Substitutions in a helical minibinder against Protein C10

The site on Protein C10 posed a problem of mixed chemistry. A binder had to cover a nonpolar stretch of helical surface, accommodate the lysines and arginine at its edge, and meet a proline-rich loop with exposed backbone groups. All structures and effects described here came from computational predictions assessed at the interface, and none was measured.

Target sequence: MASASTQPAALSAEQAKVVLAEVIQAFSAPENAVRMDEARDNACNDMGKMLQFVLPVATQIQQEVIKAYGFSCDGEGVLKFARLVKSYEAQDPEIASLSGKLKALFLPPMTLPPHGPAAGGSVAAS

Starting binder, 66 residues: SSRRIRRQIRYNRRLYRFYRREKPNVPVDAQVDIILTLEDIRERLAELARELVVAEAAEAAQAHHQ

The predicted pose of the binder on its target:
Amino acid sequence: MASASTQPAALSAEQAKVVLAEVIQAFSAPENAVRMDEARDNACNDMGKMLQFVLPVATQIQQEVIKAYGFSCDGEGVLKFARLVKSYEAQDPEIASLSGKLKALFLPPMTLPPHGPAAGGSVAAS
Amino acid sequence: SSRRIRRQIRYNRRLYRFYRREKPNVPVDAQVDIILTLEDIRERLAELARELVVAEAAEAAQAHHQ
Repeated sequence: MASASTQPAALSAEQAKVVLAEVIQAFSAPENAVRMDEARDNACNDMGKMLQFVLPVATQIQQEVIKAYGFSCDGEGVLKFARLVKSYEAQDPEIASLSGKLKALFLPPMTLPPHGPAAGGSVAAS
Repeated sequence: SSRRIRRQIRYNRRLYRFYRREKPNVPVDAQVDIILTLEDIRERLAELARELVVAEAAEAAQAHHQ
């Protein structure tokens, strides 16, 4: 073994949980909550602008946390982290839960809303 | 039912096209979240395609019975 390094970008499932929790917590920090709120305000409820204004802030917050764990401070680092997390989701329900919680912080839902057919009083199809 | 599955497929294809169209308008570093979402949609579409095959086979079996 030429190198005894234990901090490559390949995290264990337990390490991934720690990092996920720290990223989620970082969105609650006052300065980051303000950054996110300002981005949402600038988007003016436009789905395209939500992607343009909110995603850059969300990506930066993730970068700021994961760089301490060996990921590059760029989009590639976030991508590698997200794919590592995804590799554990099928085998670890807690990781799946944390991943979903993280995505909910910055991705608006694009699926049928829960109050679509049911909330509108639509005729139920059987 | 196959109708519900086809509706979900059409909706997810529309989402896919939306994210693909909007991706160039987003700064490069932030495009990673769109890349990940596109991957998730592709996986969901593959899952829906498998479910559709099963649902259509079941419906064809029932229609043949009648």

In the starting model, the binder's first helix set Y11 against the target's M110–L112 loop segment and F18 against its M47, G48 and L51. The second helix ran across target L55 and L79, then presented E39, D40 and E43 to target R83, K86 and K103. This design was the first baseline, and each mutant was made from the baseline of the moment and compared with it.

With A30Q+D40W adopted, the target was predicted to be held far more weakly. Binder A30 had rested against target L55 and P56, and D40 had formed salt bridges with K86 and K103. Both replacements were bulkier, and tryptophan could not pair with lysine as a carboxylate does. The mutant could not be placed reliably on the target, so its contacts were unknown.

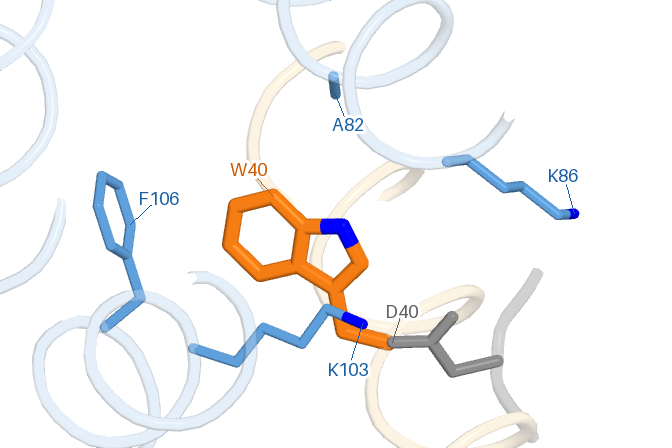
D40W near target A82, K86, K103 and F106, with the old side chain gray, the new one orange and target residues blue. These views use one predicted model apiece and draw its polar contacts as dashes; the discussion ignores those that don't recur across predictions.

Checked in silico, A30K+I34L looked like a downgrade. Binder K30 touched target P56 and T59 but gave up alanine's contact with L55, while L34 kept L55 and added L51. Elsewhere, binder D33 gained a hydrogen bond to Q62 and V26 lost Q52. A long, charged side chain may have fitted poorly at position 30, though the two substitutions were not separated.

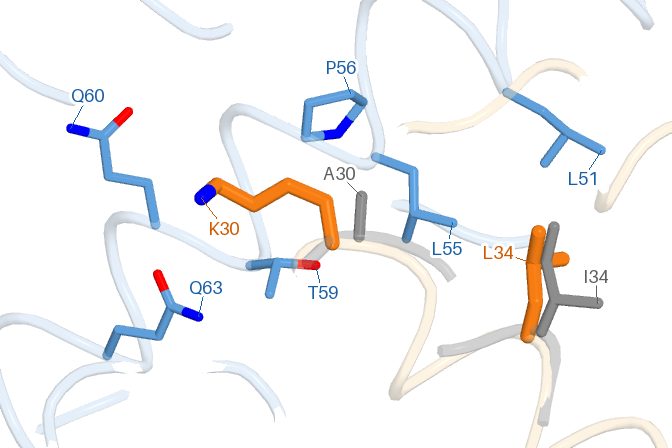
A30K+I34L with target L51, L55, P56 and T59.

The binder bearing F18M+D33L outperformed the baseline in the prediction. In the first helix, binder M18 retained target M47 and L51 but not G48. In the second, D33 had hydrogen-bonded to T59 while lying against nonpolar L55 and F106, whereas L33 made nonpolar contact with all of them. Removing a carboxylate from greasy surroundings plausibly spared the cost of stripping away its water, although M18 may also have contributed. Both substitutions were carried into the new baseline.

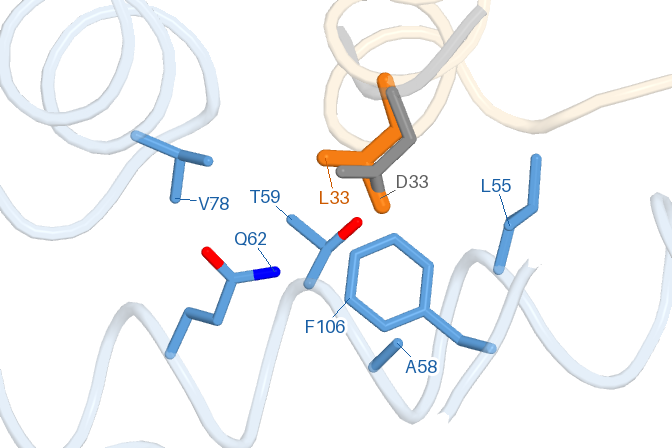
D33L among target L55, A58, T59, Q62, V78 and F106.

For Y16W+L36P, the computed call was worse. Binder position 16 had no lasting target contact with either ring. L36 had covered target L79 and A82, but proline only grazed L79, and a new contact between binder L15 and target P108 did not compensate. Proline also lacks the amide hydrogen that a helix uses, so it may have disturbed the second helix.

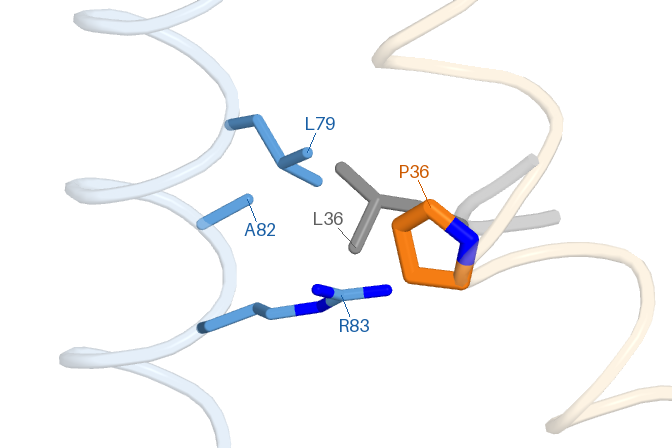
L36P beside target L79, A82 and R83.

When the binder took on R13E+V28P+E59D, its predicted engagement was essentially preserved. None of these binder positions held a steady target contact before or after, which probably explained why even a charge reversal was tolerated. Unlike position 36, position 28 lay at the beginning of the second helix, where proline is generally easier to accommodate. The baseline stayed unchanged.

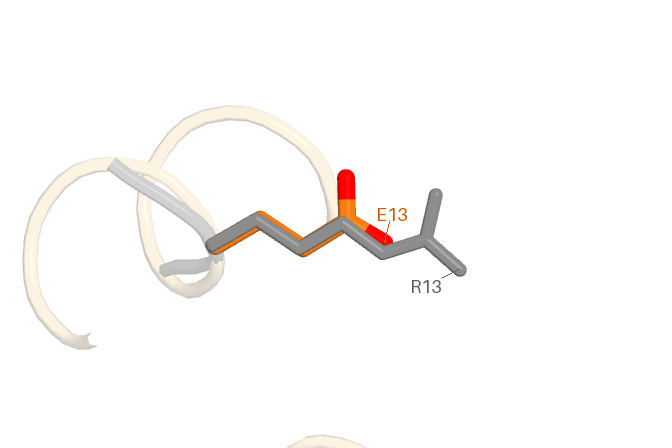
R13E, with no target residue near enough to be drawn.

With I34L+E43L in place, the modelled hold on the target was weaker. Binder L34 again reached target L51 as well as L55. L43 lost glutamate's salt bridge to K86 and found no replacement contact, although binder E39 picked up that lysine. The missing charge was a plausible cause, but I34L had now appeared in two poorer mutants and could not be cleared.

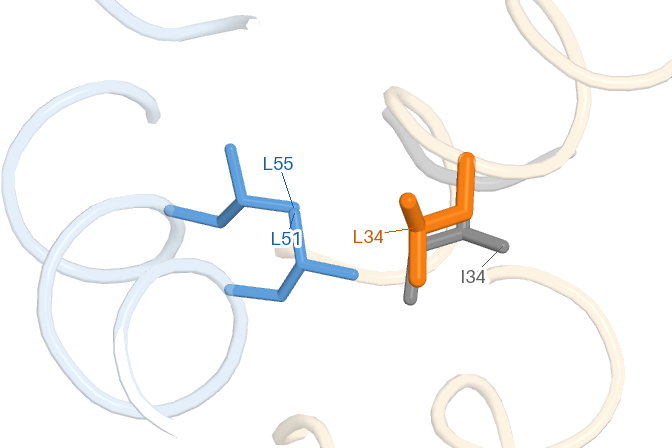
I34L next to target L51 and L55.

An in silico check of I35K+D40Q pointed to a downgrade. Binder I35 had only brushed target R83, and lysine put a positive charge close to that arginine. Q40 retained a contact with M110 but exchanged the salt bridges to K86 and K103 for a hydrogen bond to K103. Both substitutions made the binder less negative opposite a basic patch, which suggested poorer charge matching.

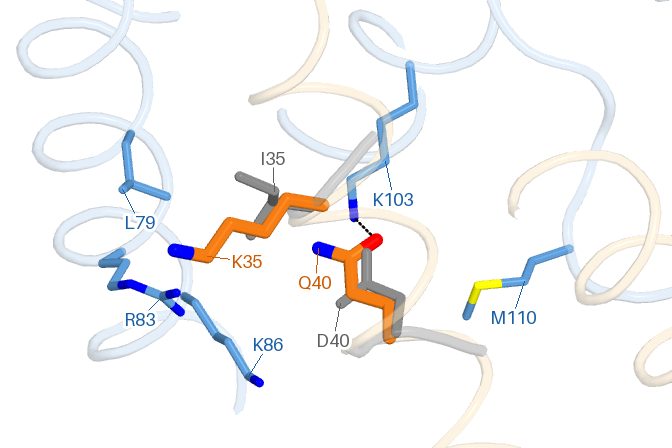
I35K+D40Q with target R83, K86, K103 and M110.

The binder carrying V26A+E43F was predicted to underperform the baseline. In the binder's connecting loop, V26 had leaned on target L51 and Q52, and alanine kept neither. F43 merely skimmed K86, with no salt bridge. Other contacts rearranged: binder P27 gained Q52, Y19 lost P108, and D29 left G75 for P56 and a hydrogen bond with T59. Lost loop packing and lost charge pairing could each have mattered.

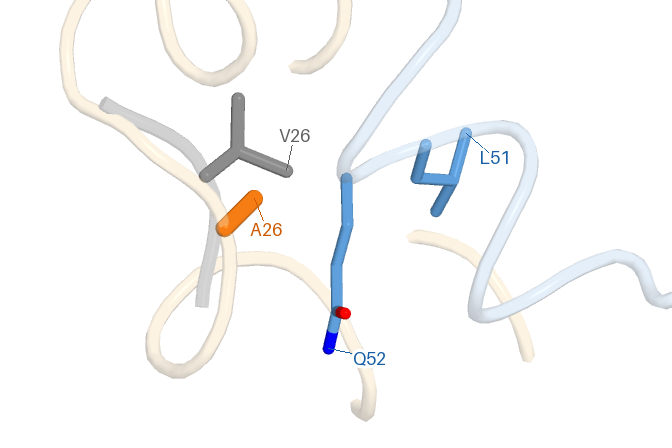
V26A beside target L51 and Q52.

D29N+A30Q drew a computed call of far worse. Binder D29 had lain against target D74 and G75 and hydrogen-bonded to the G75 backbone, while asparagine kept only a faint touch on G75. Q30 contacted P56 but not L55. Binder P27 also lost P56, though E39 gained a salt bridge to K86. Every enlargement of A30 had accompanied a decline, hinting that a small residue let the helix sit close, but none was tested alone.

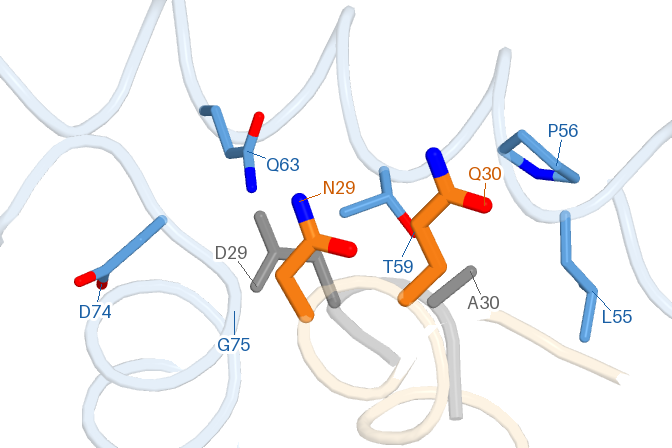
D29N+A30Q with target L55, P56, T59, D74 and G75.

Once the binder took on L15R+L33M, its engagement was expected to be impaired. Binder L15 had pressed against target M110, whereas arginine made only glancing contact with M110 and T111. Nearby, binder Q8 lost its packing and backbone hydrogen bond with L112, and Y11 lost M110. M33 kept L55 and F106 but dropped T59. The charged residue may have loosened the first helix from the loop, and methionine may have fitted less snugly than leucine.

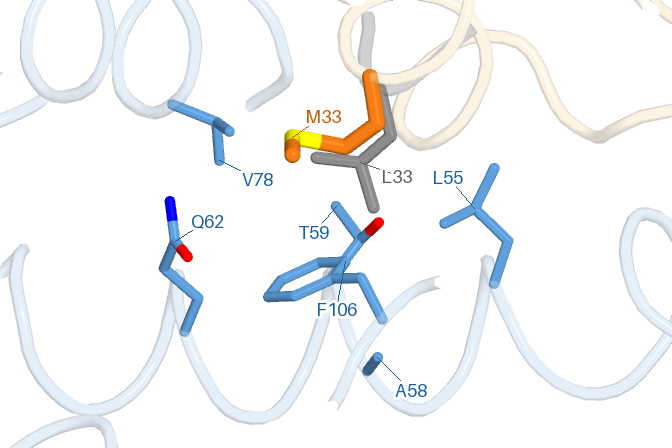
L33M among target L55, T59, V78 and F106.

Adopting Y11F+Y19D+L36M left the target far more weakly held in the prediction. Binder Y11 had hydrogen-bonded to the target's P109 backbone and contacted M110 and L112, Y19 had spanned L51, L107 and P108, and L36 had met L79 and A82. No dependable bound arrangement emerged for the mutant. Removing the hydroxyl at 11, introducing charge at 19 and reshaping the side chain at 36 were all possible causes.

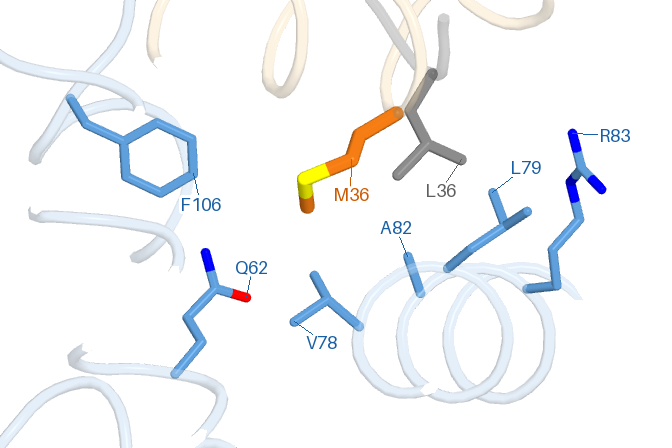
L36M, laid onto the earlier design's pose, near target V78, L79, A82 and F106.

Checked computationally, Y16W+I41V looked like a wash. Binder position 16 again made no steady contact, and position 41 touched target M110 only lightly with either side chain. Neither substitution was kept. The apparent tolerance of W16 suggested that proline had been the trouble in Y16W+L36P.

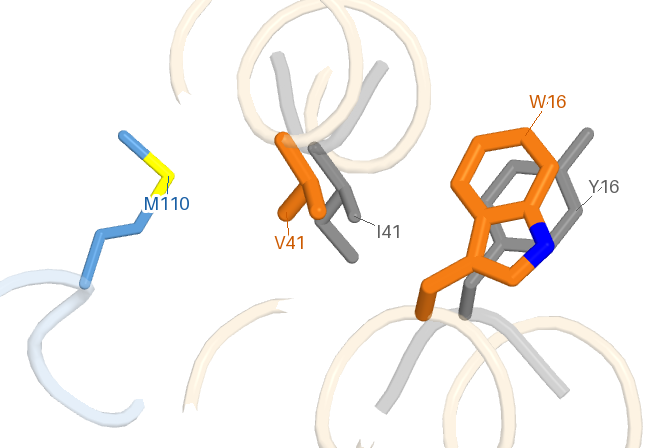
Y16W+I41V, with target M110.

The binder bearing Y11T+E39Q fell short of the baseline in the model. Binder T11 lost tyrosine's hydrogen bond to target P109 and its contacts with M110 and L112, just brushing P113. Q39 gave up the salt bridge to R83 and only grazed R83 and K86. The binder shifted on the target, and its Q8 let go of T111 and L112. Holds on both the loop and the basic patch had been disturbed, so either could have caused the decline.

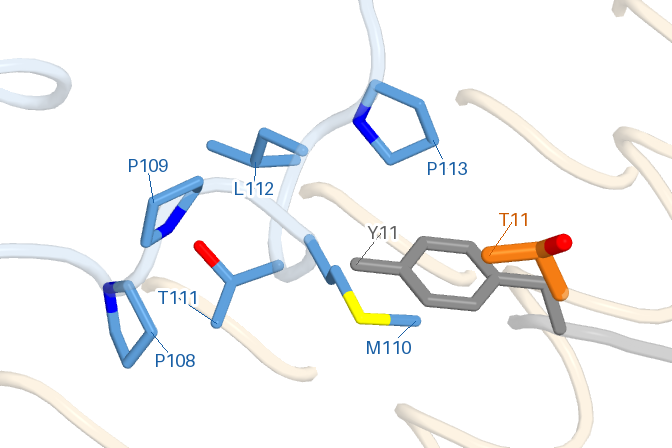
Y11T along the target loop from P108 to P113.

The predicted call on I34V+L36Q was worse. The shorter binder V34 scarcely reached target L55. Polar Q36 abandoned L79 and made only marginal contact with A82 and K103, while binder D29 lost its hydrogen bond and packing with G75. Thinner nonpolar coverage by the second helix was a likely explanation.

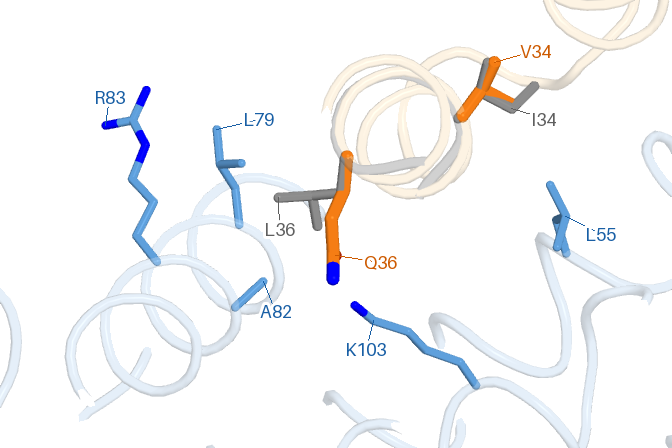
I34V+L36Q with target L55, L79, A82 and K103.

With R7Q+Q8L+N12Q, engagement was predicted to stay about the same. Binder Q7 touched target L112 less than arginine had. L8 kept L112 but lost T111 and the hydrogen bond to the L112 backbone, and Q12 lost asparagine's bond to the M110 backbone. Binder D40 and R44 also parted from M110. The contacts did not explain why these losses cost so little, and the baseline was retained.

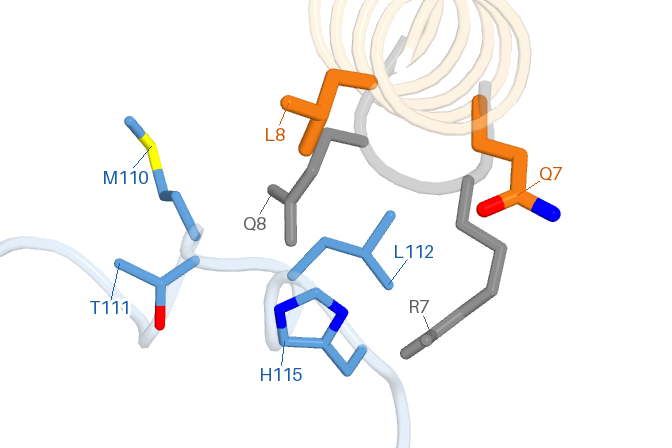
R7Q+Q8L beside target M110, T111, L112 and H115.

With R4E+T37A+R44N adopted, the target was predicted to be held more tightly. Binder R4 had made no steady contact, and glutamate lightly touched target P114 and H115. Position 37 still grazed L107, position 44 still lay against M110, and binder L15 gained P108. These small changes offered no clear explanation, though removing arginines may have suited a site with its own basic patch. All three substitutions were kept.

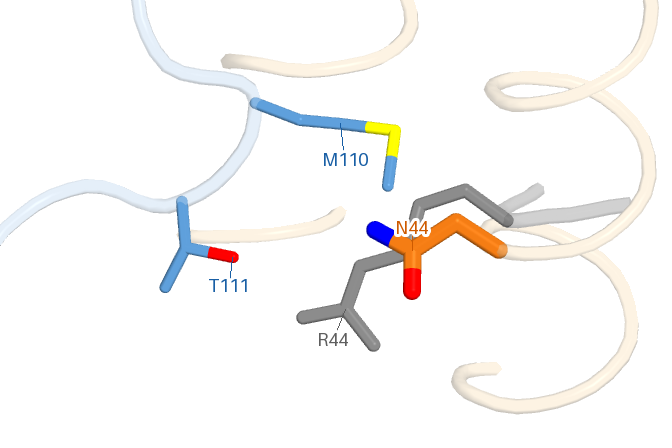
R44N next to target M110 and T111.

The best design overall was therefore the starting binder with R4E+F18M+D33L+T37A+R44N. It was predicted to be far better than the start, and its interface was modelled with confidence.

Final binder: SSREIRRQIRYNRRLYRMYRREKPNVPVDAQVLIILALEDIRENLAELARELVVAEAAEAAQAHHQ

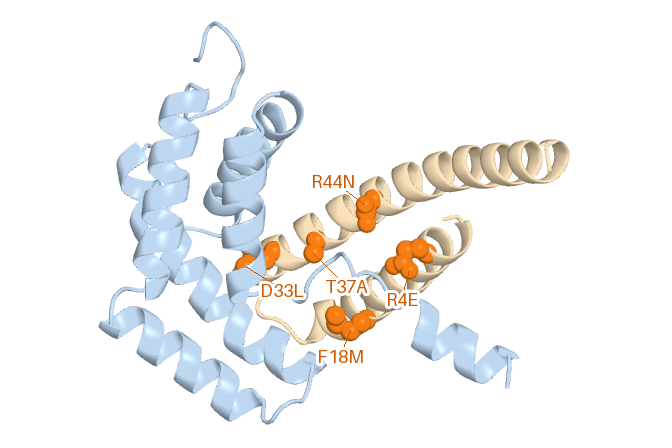
The final complex, with the target pale blue, the binder pale orange and the side chains that differ from the start as orange spheres.

Because substitutions came in groups, the preferences at single positions remained inferences. The predictions favored a nonpolar core on the binder: leucine at 33 against target L55, T59 and F106, leucine at 36 over L79 and A82, isoleucine at 34 and a small alanine at 30 beside L55, and M18 and V26 on L51. They favored tyrosines at 11 and 19 and leucine at 15 along the proline-rich loop, aspartate at 29 by the G75 backbone, and acidic residues at 39, 40 and 43 facing R83, K86 and K103. Binder positions 7, 8, 12, 13, 16, 28, 41 and 59 appeared tolerant of the changes tried. The features to avoid, on these predictions, were bulk at 30, charged or polar replacements in the nonpolar contacts, proline in the middle of the second helix, and neutralized acids or added positive charge opposite the target's basic patch.